The target is a DNA-binding protein from Paenibacillus.

Target sequence: MLVYGVNRIAKVLGCSPITVRRIISKHEDFPFNWLSDIGTFEFNTDACQEWWDTHRNVVMKKQIPTNALQQSKFAQKLGVSTRLIAIWRQRGLPAEKLTDGSVWINRRTAKQWFLEQKDERTKFYAEKI

Starting nanobody, numbered sequentially along the chain: QVQLQESGGGLVQAGGSLRLSCAASGRTFNIIQMAWFRQTPGKEREFVAAIKLRSGGTLYADSVKGRLTISRGNAKNTVSLQMNVLKPDDTAVYYCAALDFTEYSYSFYWGQGTQVTVSS

Predicted structure:
Amino acid sequence: MLVYGVNRIAKVLGCSPITVRRIISKHEDFPFNWLSDIGTFEFNTDACQEWWDTHRNVVMKKQIPTNALQQSKFAQKLGVSTRLIAIWRQRGLPAEKLTDGSVWINRRTAKQWFLEQKDERTKFYAEKI
Amino acid sequence: QVQLQESGGGLVQAGGSLRLSCAASGRTFNIIQMAWFRQTPGKEREFVAAIKLRSGGTLYADSVKGRLTISRGNAKNTVSLQMNVLKPDDTAVYYCAALDFTEYSYSFYWGQGTQVTVSS
């Protein structure tokens, strides 16, 4: 079956569109065709699924951020709820969502974000991470 | 800005050969594919061939298989199109194209085109 666009194939594979873009940019053996007349990608879903099934563990492993904690572990380290982490993310706390849906927070960028806030409480959290 | 420079076009008799070249220059991030297209007056632009720059994987239009060969050039972000056994139907303006693609952005570039004329 042919589908068009990164969003469509991401839905078929069960990953984010950003992950598909990363695959295309780094793994040219991924079965894509660029249709420059209309400015979109064409994908064969069976071929892409086969590639994904054999490479997903490698793709996922390479995308785990260094010096980062999954959201639940980040909350545990700071002694706060994951609900508060979600509020901070809405306010601009940098975070990365991987293809499996997990959310990861880089300790260095989070520390910088906490120090830049006008809230005395966030300076405390910058020291704990 | 990225610029594509094509060369190698010209007049050739049917059955003859030409080699087109194209180089991308300027501020590129990650050109992953380059391609050739052609257009005759009064017709829509037609895909000819593409090559994935890192793997060397190629794709050809059915009308040109076995006669035209796309390959990577010696320099970074370059391609050529070897055109053999040329027919009058191959007369067209040939355009180079390049896809600069990252996980956060893409840009697609066209060259100015080079005329190929095949006389009978």

All structures and outcomes here are computed predictions, and none is an experimental measurement of binding.

## Trial 1: Positions 53 and 106

In the binder, Leu53 goes to Val and Tyr106 to Ala. Leu53, in CDR2, grazes the target's Glu28, while Tyr106, in CDR3, rests on its Trp34.

The pair is predicted to be beneficial and becomes the template for further mutations. The backbones of Val53 and the binder's Ser105 now hydrogen-bond to the target's Glu28 and Arg21, respectively, and Ala106 brushes Arg21. Smaller side chains may let the loops settle closer.

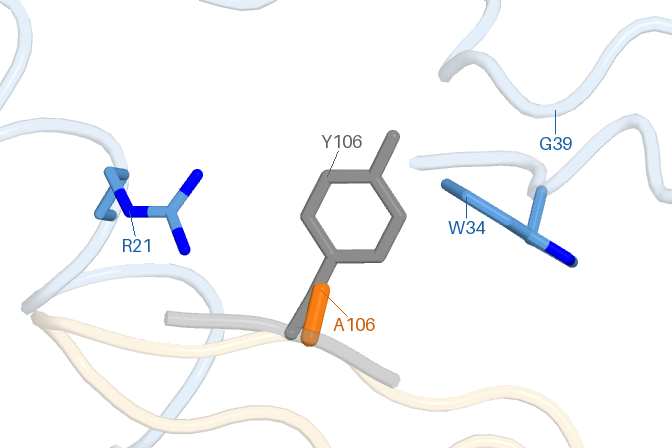
Tyr106 to Ala near the target's Arg21, Trp34 and Gly39, with the old side chain gray, the new one orange and target residues blue. The close-ups each come from a single predicted structure, whose polar contacts are dashed; some don't hold up in repeat predictions, and the text doesn't count them.

## Trial 2: Positions 52 and 101

Lys52 goes to Phe and Phe101 to Val. Lys52 lies against the target's Glu28 and Phe32, hydrogen-bonding to their backbones and that of Phe30. Phe101 covers the target's Arg21, Ile24, Ser25 and Phe41.

Together they are predicted to be beneficial, and both are kept. Phe52 retains only the packing against Glu28, and Val101 lets go of Phe41. The binder's Ile32 moves from the target's Phe32 to Ile24 and Ser25, and its Gln33 bonds to the target's Trp34. With several hydrogen bonds lost, the contacts do not readily explain the gain.

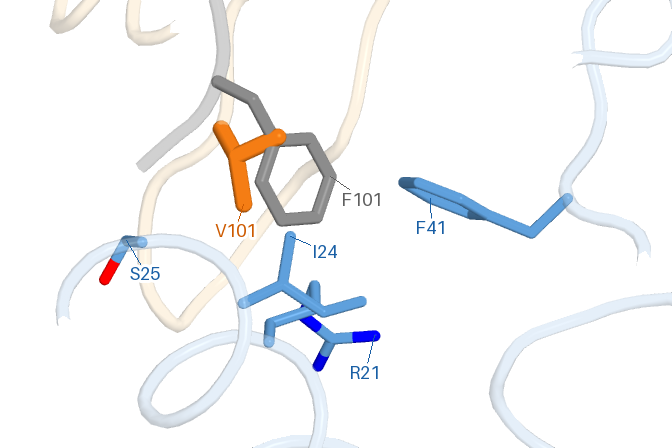
Phe101 to Val among the target's Arg21, Ile24, Ser25 and Phe41.

## Trial 3: Positions 57, 104 and 108

Gly57 goes to Arg, Tyr104 to Phe and Phe108 to Gln. Gly57 has no lasting contact, Tyr104 touches the target's Ile18, and Phe108 spans its Trp34, Gly39, Thr40 and Phe41.

This combination is predicted to be beneficial and joins the template. The pose shifts: Arg57 hydrogen-bonds to the target's Glu28 backbone, Phe104 reaches its Ala95, Glu96 and Asn106, and Gln108 bonds to its Trp34 and Ser36. The binder's Ile32 and Phe52 both gain the target's Phe32. The new polar links plausibly help, though no mutation can be credited alone.

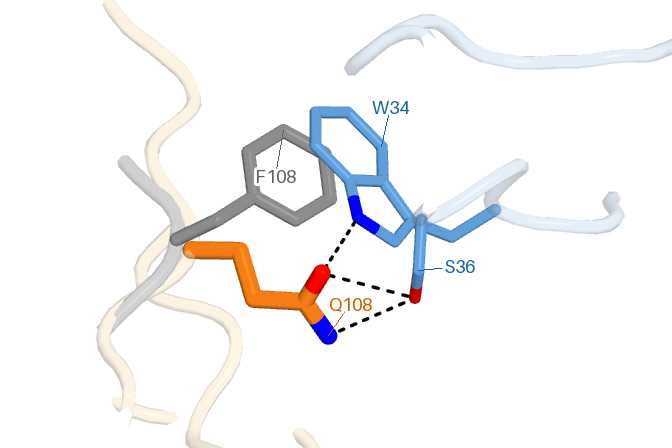
Phe108 to Gln beside the target's Trp34 and Ser36, with the old binder laid onto the new pose.

## Trial 4: Position 32

Ile32 goes to Met. This CDR1 residue sits against the target's Ser25 and Phe32.

The mutation is predicted to be strongly deleterious, so Ile stays. Met keeps Phe32 but trades Ser25 for Ile24, and the binder's Arg54 stops leaning on the target's Glu28. Both side chains are hydrophobic, so shape probably matters: flexible Met may fit less snugly than branched Ile.

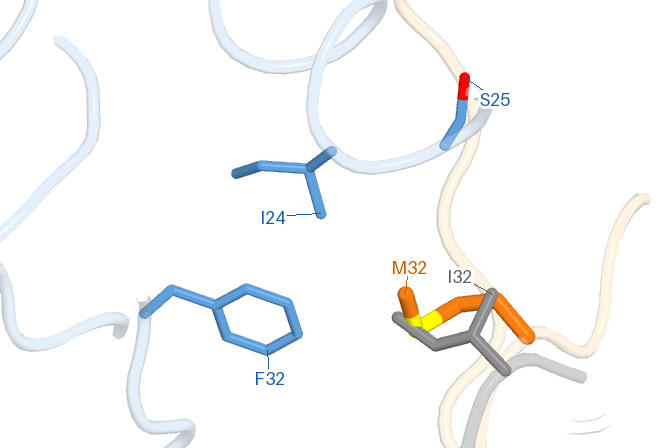
Ile32 to Met with the target's Ile24, Ser25 and Phe32.

## Trial 5: Positions 53, 54 and 109

Val53 goes to His, Arg54 to Phe and Tyr109 to Ile. Val53 skims the target's Glu28, and Tyr109 has no stable partner. Arg54 hydrogen-bonds to the target's Ser25 backbone and engages Glu28 through packing and its own backbone.

The set is predicted to be deleterious and is dropped. His53 gains a backbone bond to Glu28, and Ile109 stays clear of the target. Phe54 holds Glu28 but loses Ser25, a possible cause, since its ring cannot replace arginine's hydrogen-bond donors.

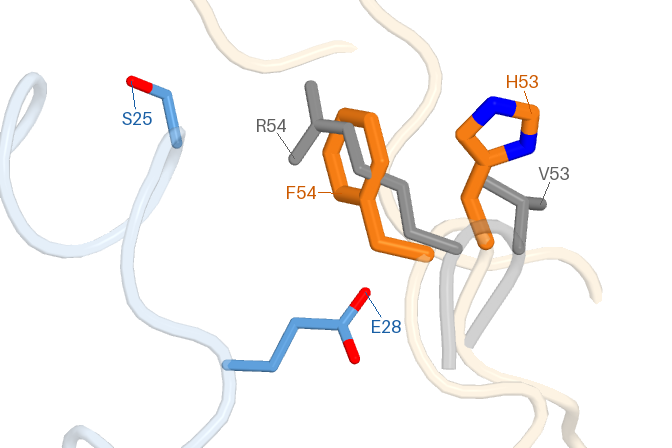
Arg54 to Phe and Val53 to His near the target's Ser25 and Glu28, with the old binder laid onto the new pose.

## Trial 6: Position 32

Ile32 goes to Thr, at the spot between the target's Ser25 and Phe32.

The predicted effect is strongly deleterious, and the template is unchanged. Thr reaches only Ser25 and the pose shifts, with the binder's Phe52 also leaving Phe32. New contacts from the binder's Phe29 to the target's Pro94 and Trp113 do not compensate. Thr is branched like Ile, but probably too short and polar to bridge this site.

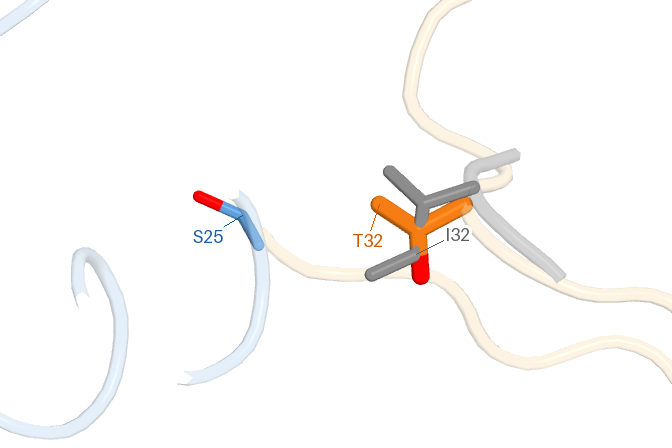
Ile32 to Thr beside the target's Ser25, with the old binder laid onto the new pose.

## Trial 7: Position 52

Phe52 goes to Glu. The ring lies against the target's Glu28 and Phe32.

This is predicted to be highly deleterious, so Phe remains. Glu52 finds no lasting contact, and the binder's Arg54 and Ser55 lose their backbone bonds to Glu28. Lys and Phe both sit against that acidic residue, whereas a second carboxylate is probably repelled, loosening the loop.

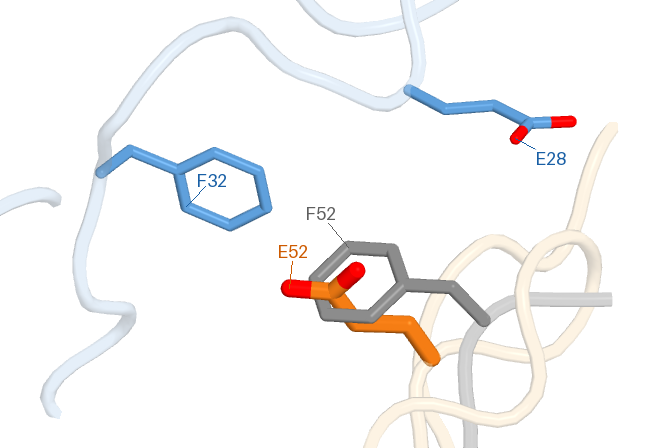
Phe52 to Glu near the target's Glu28 and Phe32.

## Trial 8: Positions 32, 54 and 105

Ile32 goes to Val, Arg54 to Tyr and Ser105 to Lys. On the target, Ile32 touches Ser25 and Phe32, Arg54 bonds to Ser25 and Glu28, and Ser105 grazes Arg21.

The trio is rejected, predicted to be strongly deleterious. Val32 misses Phe32, Tyr54 loses the Ser25 bond, and Lys105 remains marginal. The binder's Glu103 also slips off the target's Arg22. The first two losses echo Thr32 and Phe54, but their contributions cannot be separated.

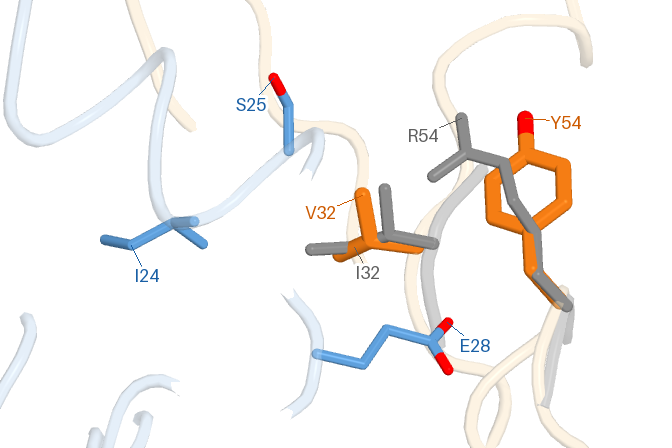
Arg54 to Tyr and Ile32 to Val near the target's Ile24, Ser25 and Glu28, with the old binder laid onto the new pose.

## Trial 9: Positions 30 and 102

Asn30 goes to His and Thr102 to Ser. Asn30 hydrogen-bonds to the target's Ser25 backbone, while Thr102 lightly touches its Arg21, Ser25 and Thr109.

The pair is predicted to be neutral and is not adopted. His30 makes no persistent contact, and Ser102 just brushes Arg21. The Asn30 bond therefore seems dispensable, perhaps because water can replace it.

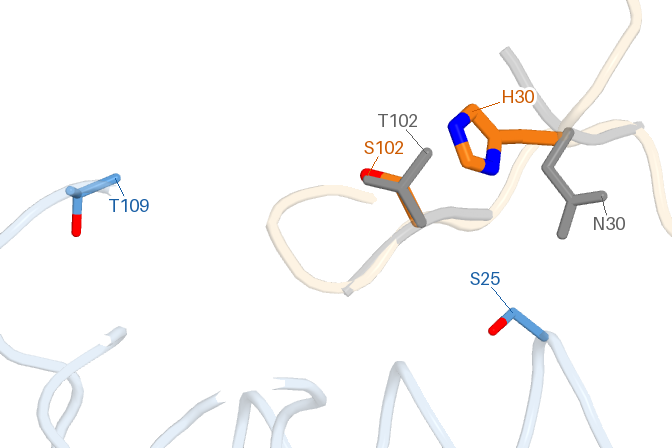
Thr102 to Ser and Asn30 to His with the target's Ser25 and Thr109.

## Trial 10: Position 104

Phe104 goes to Trp. This CDR3 ring rests on the target's Ala95, Glu96 and Asn106.

The mutation is predicted to be beneficial and enters the template. The new side chain spreads across the target's Ile18, Ala68, Glu96, Trp104, Ile105 and Asn106, and hydrogen-bonds to its Thr66 backbone. The larger indole likely fills this site better while supplying a donor that Phe lacks.

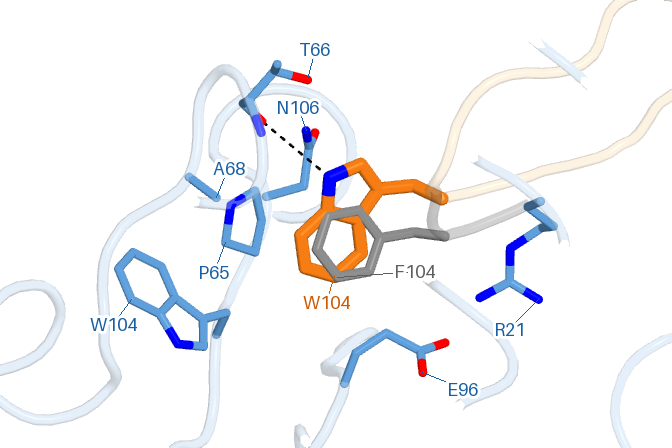
Phe104 to Trp among the target's Arg21, Pro65, Thr66, Ala68, Glu96, Trp104 and Asn106.

## Trial 11: Positions 27, 101 and 103

Arg27 goes to Ser, Val101 to Glu and Glu103 to Tyr. Arg27 sits near the target's like-charged Arg108, and Val101 against its Ile24 and Ser25. Glu103 touches the target's Ile18, Arg22 and Pro65 and hydrogen-bonds to Arg21 and Thr66.

Predicted to be severely deleterious, these changes are discarded. No reliable binding arrangement emerges, so there are no new contacts to read. A charge beside Ile24, or the loss of the Glu103 carboxylate, could be responsible.

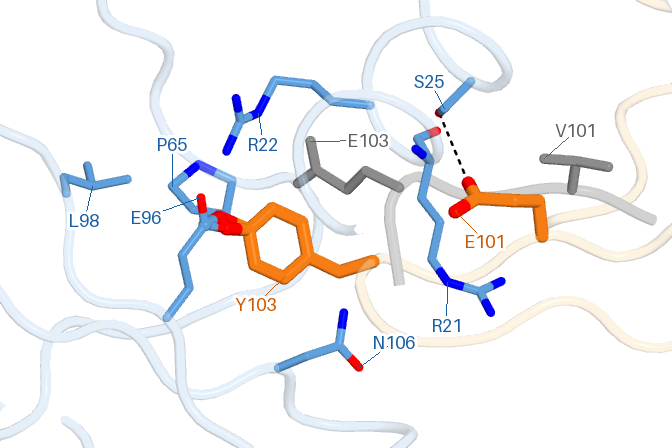
Glu103 to Tyr and Val101 to Glu near the target's Arg21, Arg22, Ser25, Pro65, Glu96, Leu98 and Asn106.

## Trial 12: Position 99

Leu99 goes to Ile. Early in CDR3, the leucine contacts the target's Phe32 and Trp34.

The swap is predicted to be deleterious, and Leu is retained. Ile keeps Trp34 but loses Phe32. Branching nearer the backbone probably prevents it from reaching both rings.

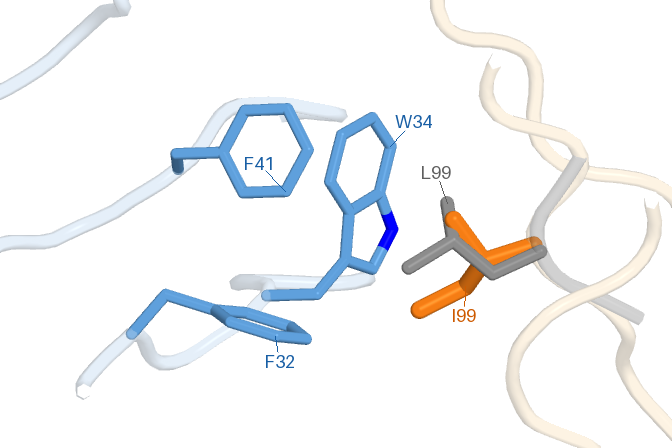
Leu99 to Ile beside the target's Phe32, Trp34 and Phe41.

## Trial 13: Positions 55 and 105

Ser55 goes to Ala and Ser105 to Val. Ser55 bonds to the target's Glu28 through both backbone and hydroxyl, while Ser105 skims its Arg21.

The outcome is predicted to be strongly deleterious, and both serines stay. Ala55 keeps the backbone bond but has no hydroxyl, and the binder's Val53 loses its own bond to Glu28. Val105 hardly engages the target. A weakened network around Glu28 is a likely cause, though Val105 could also distort CDR3.

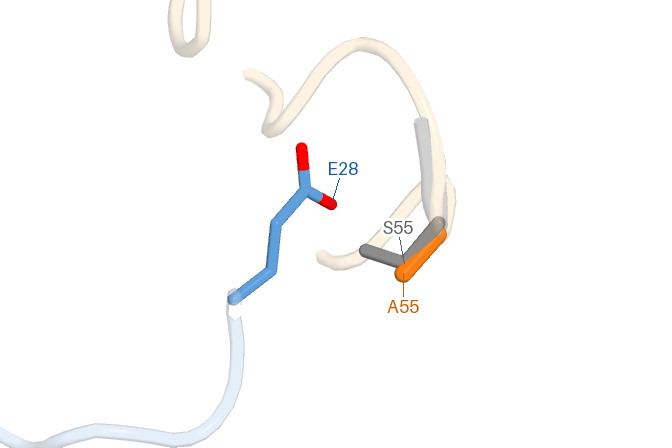
Ser55 to Ala beside the target's Glu28.

## Trial 14: Positions 27, 53 and 103

Arg27 goes to Lys, Val53 to Asn and Glu103 to Leu. On the target, Arg27 neighbors Arg108, the Val53 backbone bonds to Glu28, and Glu103 links Ile18, Arg21, Arg22, Pro65 and Thr66.

These mutations are predicted to be highly deleterious and are left out. Lys27 has no regular partner, and Asn53 only grazes Glu28. Leu103 keeps Ile18, Arg21 and Arg22 but loses Pro65 and Thr66. As with Tyr103, the missing carboxylate may matter, though neither trial isolates it.

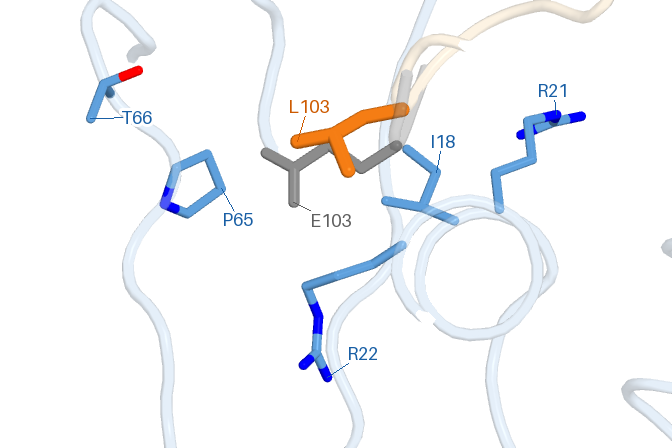
Glu103 to Leu among the target's Ile18, Arg21, Arg22, Pro65 and Thr66.

## Trial 15: Positions 54, 57 and 99

Arg54 goes to Asn, Arg57 to Gly and Leu99 to Arg. Arg54 now bonds to the target's Lys26 and Glu28, Arg57 bonds to the Glu28 backbone, and Leu99 lies against the target's Phe32 and Trp34.

The combination is predicted to be severely deleterious and is not kept. The binder has no dependable placement. Removing both arginines near Glu28 while charging a hydrophobic contact may disrupt both patches at once.

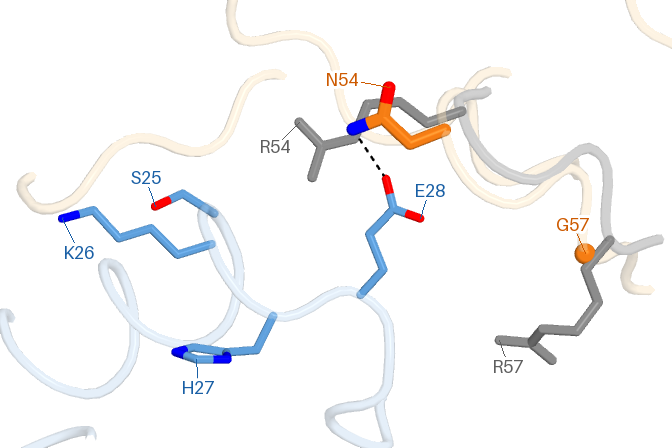
Arg54 to Asn and Arg57 to Gly near the target's Ser25, Lys26, His27 and Glu28.

## What the predictions favor

The best design comes from trial 10, with a confidently modelled interface and a large predicted improvement over the start. It carries Phe52, Val53, Arg57, Val101, Trp104, Ala106 and Gln108.

Final sequence: QVQLQESGGGLVQAGGSLRLSCAASGRTFNIIQMAWFRQTPGKEREFVAAIFVRSGRTLYADSVKGRLTISRGNAKNTVSLQMNVLKPDDTAVYYCAALDVTEWSASQYWGQGTQVTVSS

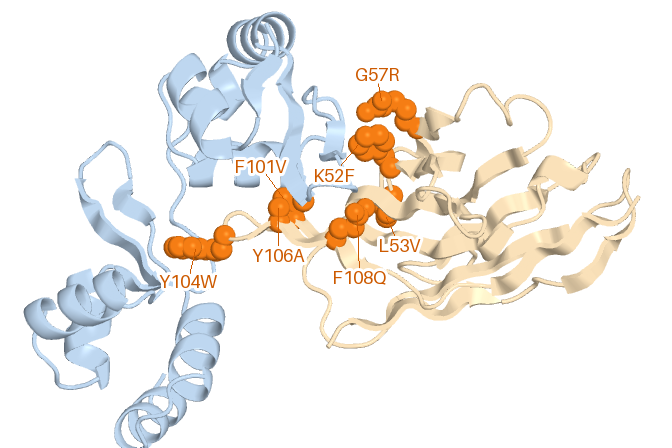
The final complex, with the target pale blue, the binder pale orange and side chains that differ from the start as orange spheres.

The predictions favor closely fitted hydrophobic side chains around the target's Phe32, supplied by the binder's Ile32, Phe52 and Leu99. They also favor a large aromatic with a hydrogen-bond donor at binder position 104, where Trp is the only gain traced to a single mutation.

Evidence from combined mutations supports hydrogen-bonding residues around the target's Glu28 (the binder's Arg54, Ser55 and Arg57), Glu103 reaching the target's Thr66, and Gln108 beside its Trp34 and Ser36. Small nonpolar residues appear sufficient at binder positions 101 and 106.

The changes to avoid are an acid at binder position 52, even modest reshaping of Ile32 or Leu99 and, less certainly, removal of the polar groups at 54, 55 and 103.